Tuning a minibinder against an anti-sigma factor antagonist

The surface this binder covers on its target, an anti-sigma factor antagonist from Oleidesulfovibrio, is mostly helical. One part is rich in serine and glycine, and beside it lies a greasy patch of valine, leucine and phenylalanine, edged with polar residues. The 66-residue binder meets it with its second and third helices and the loop between them.

The target sequence is MGGLSVEQQGDILHLGVDGELTQQVVPAIRKQCDKLLEIGVFTHLVVDLSGVPFIDSSGIGLLVSINSRLKGGGKHMLLYRPSDQAVKTLDLVQLLDFFTIIHTEDELLTVVGS

The starting binder is MLEEIIEIFKSLPPSALDIKKKAAKTVRRYIDFYENGDINEEELDELLDFLLKNMKAAIKKLEEQQ

Predicted starting complex, target first:
């Protein structure tokens, strides 16, 4: 179940993560992300976290790394439907407002249209 | 960046103790992310800058409520 799904619609690249986002799986996901982000032509990356029940420090580190890399390239990362555990974990480390978090397709269209 | 955070720590009044305690804990957590290899040095600097901005905002709000 630990896998990465990829789909692009126009300028929006969608990454779906299914399963825990923790130390055991982050290295593999990071490798896949590195490939996609190196060659991808997009303006926004949507990281769909609706299938992620757990995130640890390695998972947070991955999200920070992707966000930093995209920002350096003039692109934007959005976190889509993080679990209650993920929200609480991000809040504990004072990174909840560091990321752009959305919960609906309408919110996505609003952020991208900005 | 850490240097600027430390200077703010030194200047905080007793009424901002909660801001100071929360910031110190968060600095330690970001340093731990870096030492564990979860983030690199440039990413650590980015998180510390974010924390610094949050600290300044919190201090400003506290002063406005005086």
């Amino acid at each position: 179940m630990g896998g990465l799904s990829v789909e692009q619609q126009g300028d929006i690249l969608h990454l779906g993560v299914d399963g825990e986002l923790t130390q055991q799986v982050v290295p593999a996901i990071r490798k896949q992300c590195d490939k996609l982000l190196e060659i991808g032509v997009f303006t926004h990356l949507v990281v769909d976290l609706s299938g992620v029940p757990f995130i640890d420090s390695s998972g947070i580190g991955l999200l920070v790394s992707i966000n930093s890399r995209l920002k350096g390239g003039g692109k934007h990362m959005l976190l889509y439907r993080p679990s209650d555990q993920a929200v609480k974990t991000l809040d504990l480390v004072q990174l909840l407002d560091f990321f752009t978090i959305i919960h609906t397709e309408d919110e996505l269209l609003t952020v991208v249209g900005s | 960046m850490l240097e600027e955070i430390i200077e703010i720590f030194k200047s905080l009044p007793p009424s901002a103790l909660d801001i100071k305690k929360k910031a110190a804990k968060t600095v330690r957590r970001y340093i731990d992310f870096y030492e564990n290899g979860d983030i690199n040095e440039e990413e650590l600097d980015e998180l510390l800058d974010f924390l610094l901005k949050n600290m300044k905002a919190a201090i400003k709000k506290l002063e406005e409520q005086q």

All structures and effects on binding here are computed, and none is measured. Each step edits the reference, meaning the best design so far, and is compared with it. Edited residues always belong to the binder.

What does Leu47Phe do? Leu47, in the third helix, rests against the target's Val64, Leu95 and Phe98. Computed binding goes down sharply, and the variant has no reliable docked position. Phenylalanine is just as greasy, but its rigid ring may be too bulky for this spot.

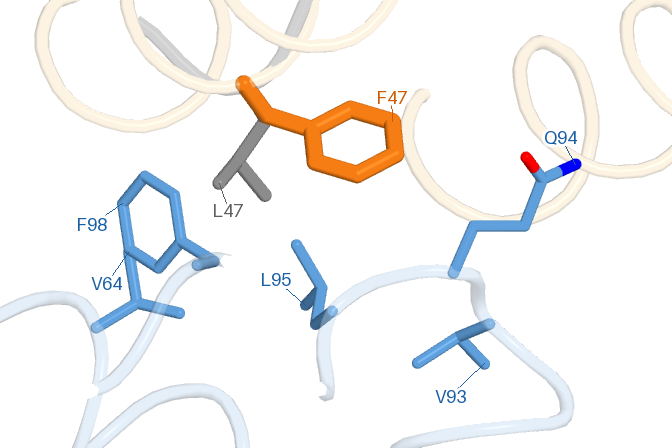
Leu47Phe laid onto the reference pose near target Val64, Leu95 and Phe98, with the old side chain gray, the new one orange and target residues blue. Only one of the repeated predictions is pictured each time, with dashes for its possible hydrogen bonds; some don't hold up in repeat predictions, and the text doesn't count them.

How about Phe50Ala + Asn54Gln? In the same helix, Phe50 lies across the target's Leu95, Asp97 and Phe98, while Asn54 only grazes its Gln94. The pair ranks far lower. Gln54 gains a hydrogen bond to the Gln94 backbone, but Ala50 reaches only Phe98, and the binder's Leu47 loses Leu95. Thinner cover over the greasy patch is the likely cost, though the edits are not tested apart.

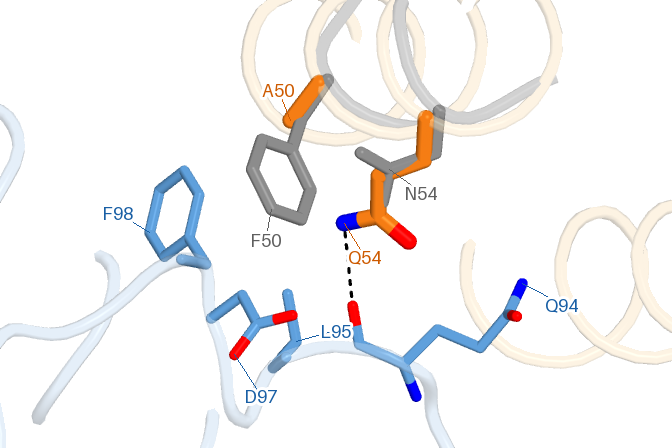
Phe50Ala + Asn54Gln with target Gln94, Leu95, Asp97 and Phe98.

What happens with Asp38Glu? Asp38, in the loop, hydrogen-bonds to the target's Ser57 and Ser58 and leans on Ser57. Predicted affinity decreases. Glutamate keeps both bonds and adds packing against Ser58, so the contacts do not explain the drop.

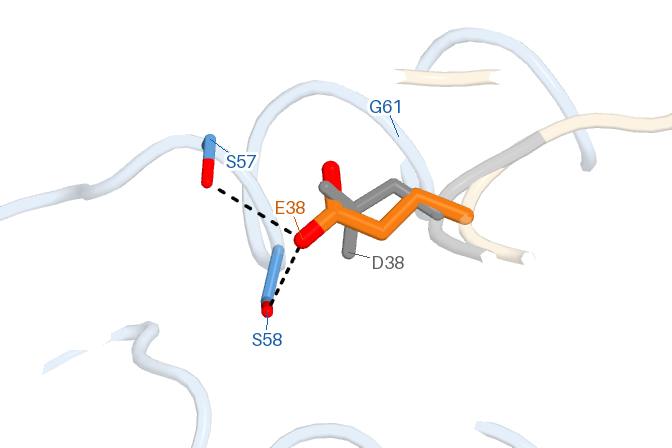
Asp38Glu with target Ser57, Ser58 and Gly61.

Where does Leu47Gln + Phe50Tyr lead? The two original residues share the target's Leu95 and Phe98. The combination is predicted to impair binding severely, and no dependable complex emerges. Both edits bring polar groups to a hydrophobic surface, where they may shed water without finding a partner.

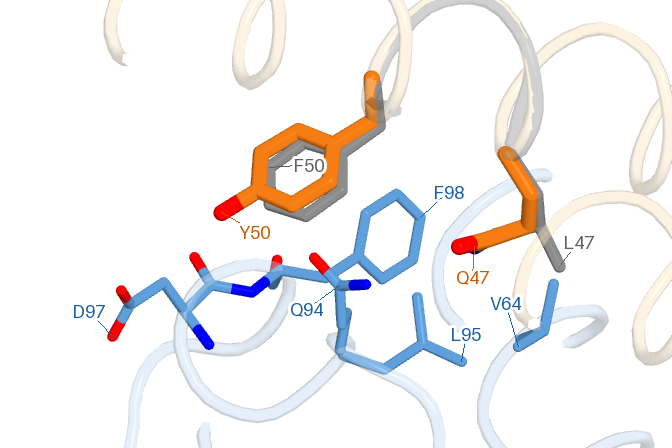
Leu47Gln + Phe50Tyr laid onto the reference pose near target Val64, Leu95, Asp97 and Phe98.

What of Arg29Lys + Tyr30Val, in the second helix? Arg29 hydrogen-bonds to the backbone of the target's Leu92. Tyr30 does the same with target Val93, and nestles against Val93 and Leu95. The variant ranks much lower. Lys29 touches Val93 but lacks the hydrogen bond, and Val30 makes no lasting contact, probably because it is too short.

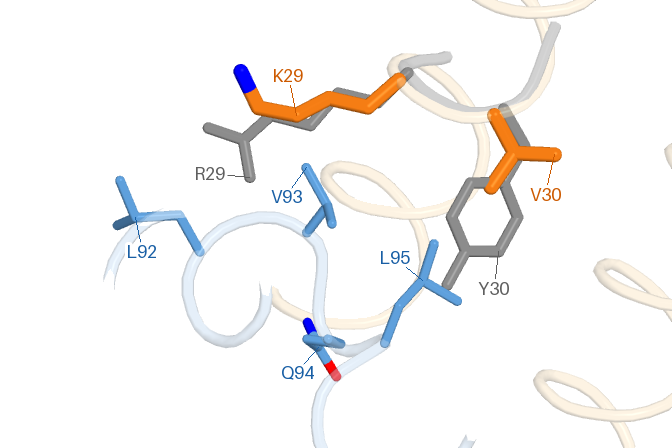
Arg29Lys + Tyr30Val with target Leu92, Val93 and Leu95.

And Tyr30Asn by itself? This puts a small amide in place of the ring that meets target Val93 and Leu95. Predicted affinity decreases steeply. Asn30 has no stable hold on the target, and the binder's Lys22, Glu43 and Phe50 each lose a packing contact. The tyrosine seems to help seat the wider interface.

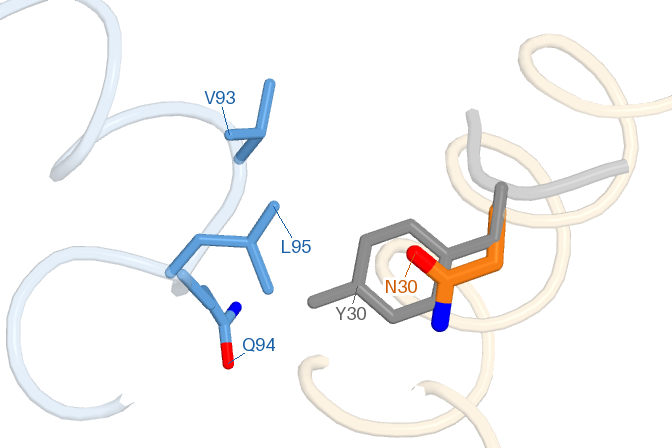
Tyr30Asn with target Val93, Gln94 and Leu95.

How does Tyr30Gln + Phe33Tyr fare? Tyr30 again gives up its place by target Val93 and Leu95, and Phe33, a turn further on, sits against target Ser57 and Ile60. Computed binding goes far down, leaving the binder's placement uncertain. Losing the ring at position 30 could be enough, so this says little about the added hydroxyl at 33.

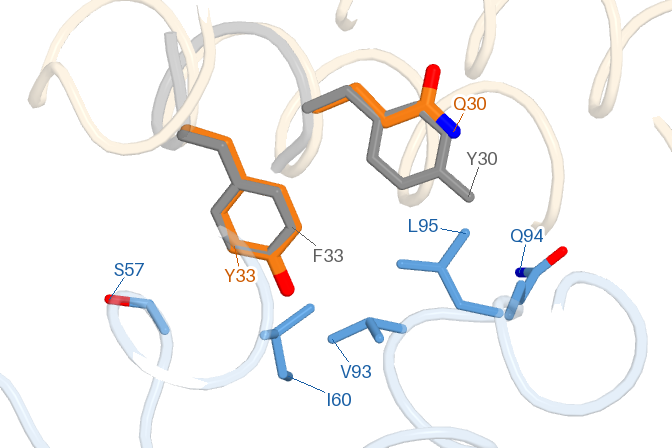
Tyr30Gln + Phe33Tyr with target Ser57, Ile60, Val93 and Leu95.

What comes of Tyr30Phe + Glu43Arg? Tyr30 bonds to the target's Val93 backbone, while Glu43, in the third helix, touches target Val64 and hydrogen-bonds to Ser65. This design ranks far lower, with no trustworthy binding geometry. One edit removes a hydroxyl and the other reverses a charge, and either could be responsible.

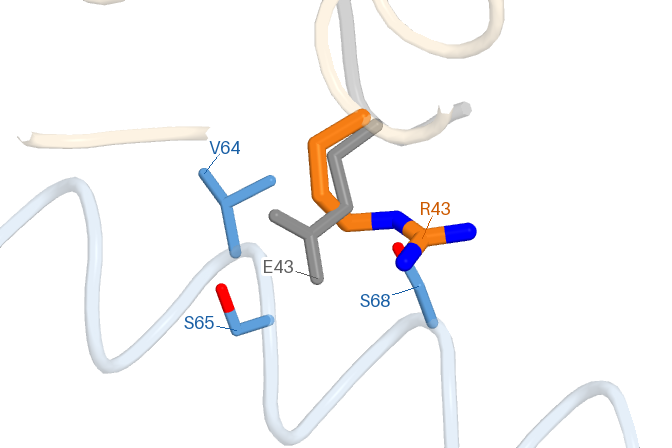
Glu43Arg with target Val64, Ser65 and Ser68.

What about Phe9Ile? Phe9 belongs to the first helix and has no persistent contact with the target. The edit is predicted to impair binding. Ile9 stays off the target too, so the interface offers no explanation, although a change in the binder's internal packing is possible.

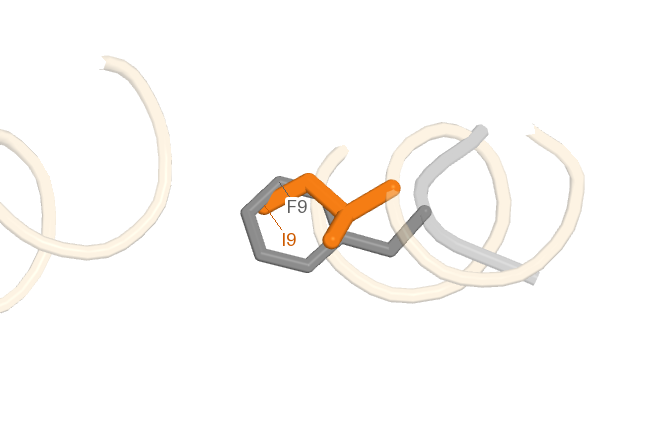
Phe9Ile, with no target residue close enough to be drawn.

What does Asp38Thr do in the loop? The aspartate is bonded to target Ser57 and Ser58. Predicted affinity decreases greatly. Thr38 lies against the target's Ser58 and Gly61, and its backbone bonds to target Arg30, but both serine hydrogen bonds vanish. The binder's Tyr30 and Glu43 also lose packing. Threonine may give up the polar bonds without offering enough surface in return.

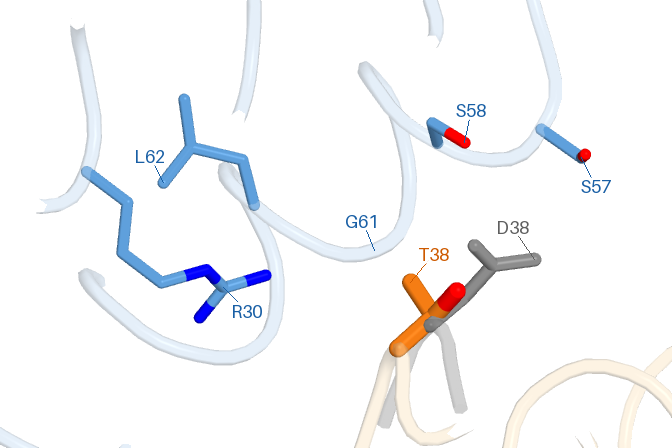
Asp38Thr with target Arg30, Ser57, Ser58 and Gly61.

How about its neighbor, with Ile39Ala? Ile39 covers the target's Gly61 and Val64. Computed binding goes down heavily, and the model cannot settle on a complex. Glycine leaves room on a helix surface for a partner's side chain, and alanine is probably too small to fill it.

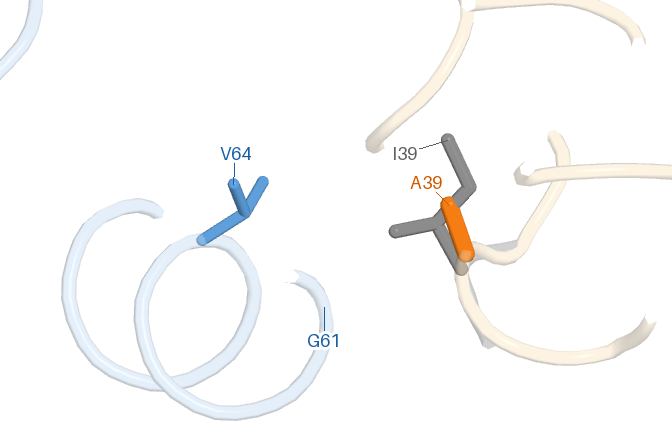
Ile39Ala with target Gly61 and Val64.

What follows from Asp38Tyr + Glu64Ala? Asp38 holds target Ser57 and Ser58, whereas the binder's Glu64, near the end of the third helix, makes no regular target contact. Predicted affinity increases, and this design becomes the reference. Tyr38 lies over both serines, hydrogen-bonds to target Gln23 and uses its backbone to bond to target Arg30, although the binder's Tyr30 loses its packing against Val93. Ala64 remains off the interface. The tyrosine's broad ring and long reach are a plausible cause, but neither edit is tested alone.

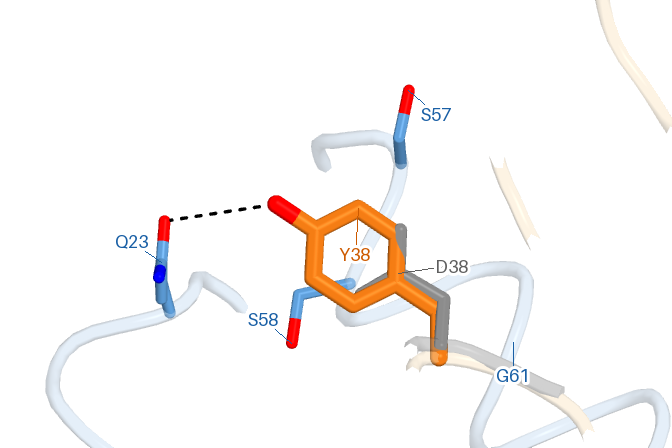
Asp38Tyr with target Gln23, Ser57, Ser58 and Gly61.

What is the effect of Arg29Ala? In the new reference, Arg29 rests on target Leu92 and bonds to its backbone. The edit is predicted to improve binding and is carried forward. Ala29 only brushes target Val93, but the binder's Tyr30 regains its packing there. Removing a long, flexible side chain may let the tyrosine settle, which could be worth more than the lost hydrogen bond.

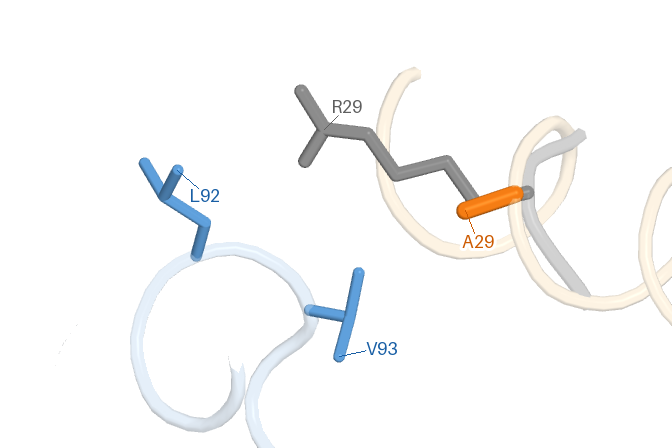
Arg29Ala with target Leu92 and Val93.

What does Lys22Arg change? Lys22, in the second helix, hydrogen-bonds through its backbone to target Gln94. Computed binding holds about level, so the lysine stays. Arg22 touches Gln94 and forms both a salt bridge and a hydrogen bond with target Asp91. Water may compete well enough at this edge to cancel their value.

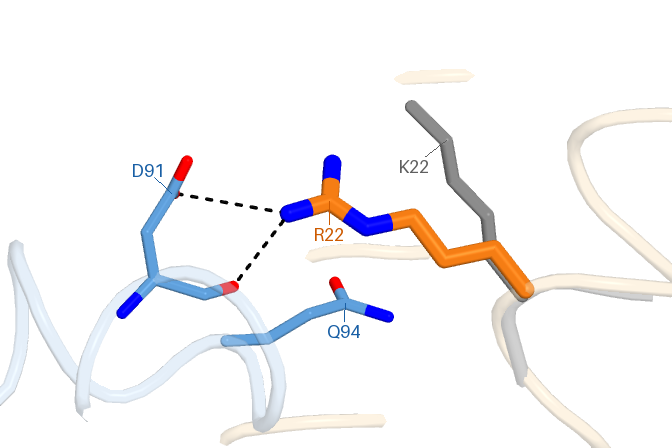
Lys22Arg with target Asp91 and Gln94.

And Leu17Asn? Leu17, early in the second helix, has no sustained contact with the target. The variant ranks about the same and is not kept. Asn17 is also away from the target, which probably explains the indifference.

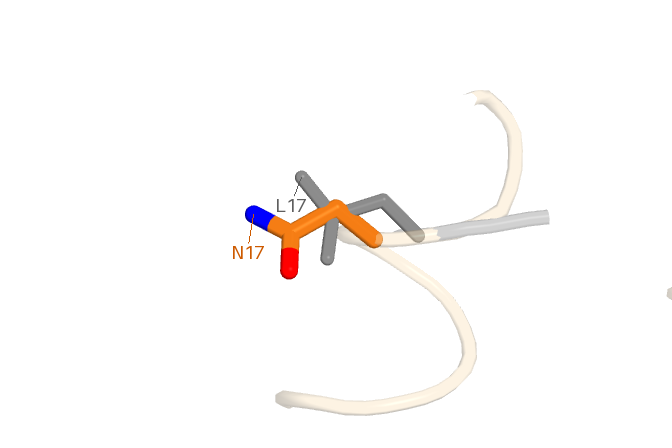
Leu17Asn, with no target residue close enough to be drawn.

How does Tyr30Lys + Glu46Gln turn out? Tyr30 meets target Val93 and Leu95, while Glu46, in the third helix, bonds to target Ser68, pairs with Lys71 and touches Phe98. Predicted affinity decreases sharply. Lys30 bonds to the Val93 and Gln94 backbones and still touches Leu95, and Gln46 keeps Ser68 but loses the salt bridge and Phe98. The binder's Thr26, Tyr38 and Ile39 lose contacts as well. The missing ring, the missing charge pair or both may be to blame.

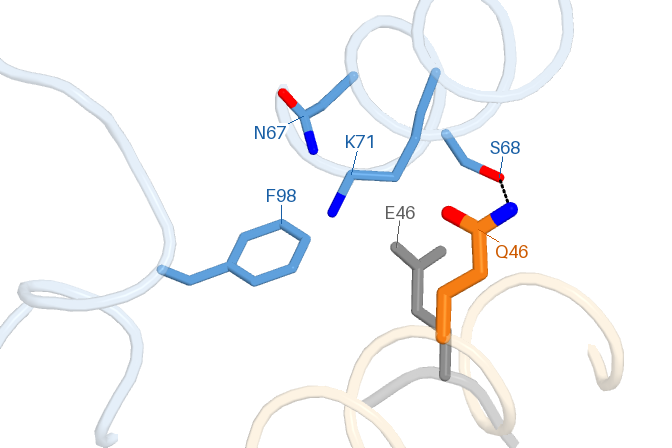
Glu46Gln with target Ser68, Lys71 and Phe98.

What about Asn54Ser + Gln65Ala? Both sit in the third helix, where Asn54 skims target Gln94 and Gln65 has no consistent partner on the target. Predicted affinity is essentially unchanged, and the reference stands. Neither new residue engages the target, so there seems to be little at stake here.

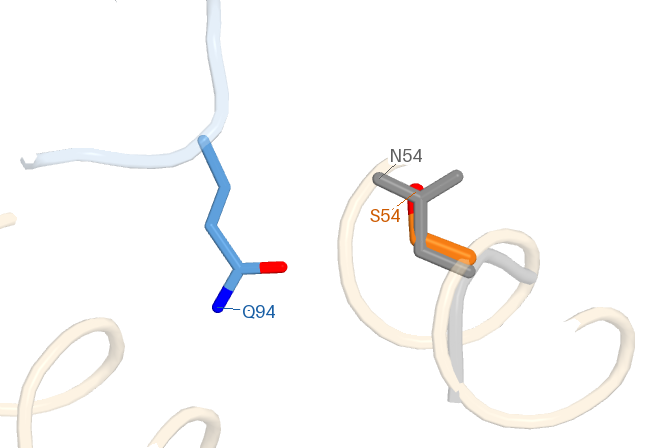
Asn54Ser with target Gln94.

What results from Tyr38Gln + Leu47Val? Tyr38 contacts the target's Gln23, Arg30, Ser57 and Ser58, and Leu47 its Val64, Leu95 and Phe98. Computed binding goes down by a wide margin. Gln38 keeps Arg30 and bonds to both serines but loses Gln23, while Val47 touches the same residues as leucine. The lost ring or a looser fit from the smaller valine could each contribute.

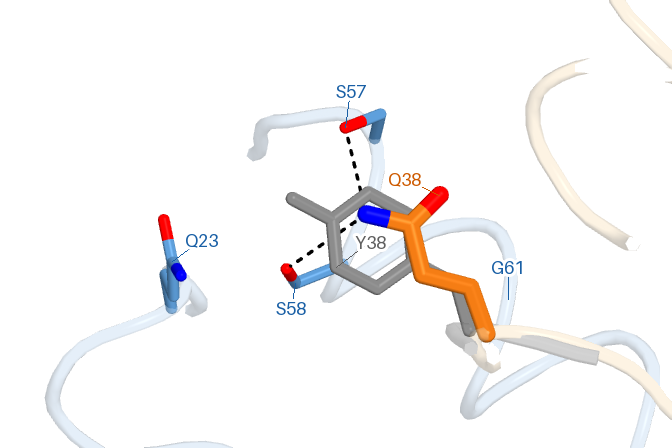
Tyr38Gln with target Gln23, Ser57 and Ser58.

What does Phe33Met do? In this reference, Phe33 touches target Ser57, Ile60 and Val93. The ranking hardly moves, and phenylalanine is retained. Met33 keeps only Ile60, which suggests that hydrophobic contact with that residue is enough.

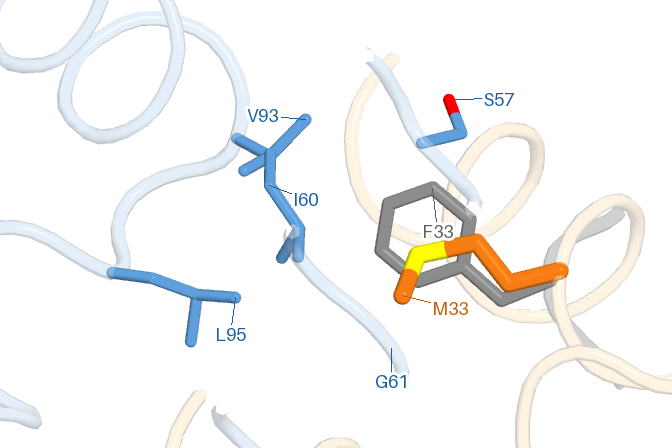
Phe33Met with target Ser57, Ile60 and Val93.

The best design overall carries Arg29Ala + Asp38Tyr + Glu64Ala. It ranks higher than the start, and its interface is predicted with confidence.

Its sequence is MLEEIIEIFKSLPPSALDIKKKAAKTVRAYIDFYENGYINEEELDELLDFLLKNMKAAIKKLEAQQ

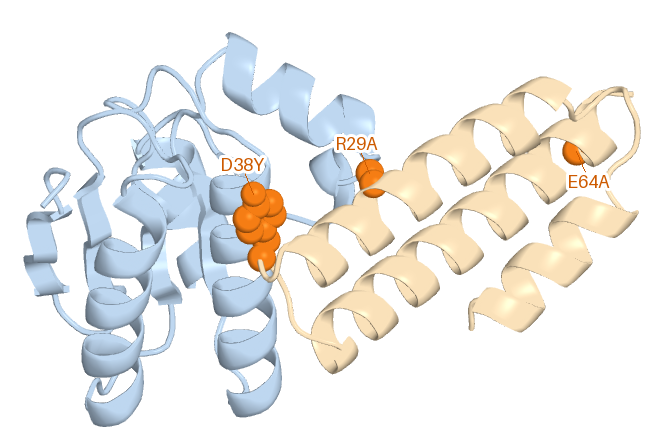
The final complex, with the target pale blue, the binder pale orange and the side chains that differ from the start as orange spheres.

The predictions favor close hydrophobic cover of the target's Val64, Leu95 and Phe98, supplied by the binder's Leu47 and Phe50, with Ile39 over target Gly61 and Val64. They favor tyrosine at binder position 30, combining ring packing with a hydrogen bond to the target's Val93 backbone, and a small neighbor at 29. At 38 the best design has another tyrosine, spanning the target's serines to reach Gln23, while 33 accepts phenylalanine or methionine. Around the rim, it keeps the binder's Thr26 bonded to target Gln94, Glu43 to Ser65, and Glu46 to Ser68 and Lys71, though none of these is tested alone.

The predictions argue against shrinking Ile39, enlarging Leu47, replacing Tyr30, or putting glutamate or threonine at 38. On the weaker evidence of paired edits, they also discourage small or polar residues at 47 and 50. Phe9 is best left alone even though it is off the interface, and an extra salt bridge at the edge need not raise predicted affinity.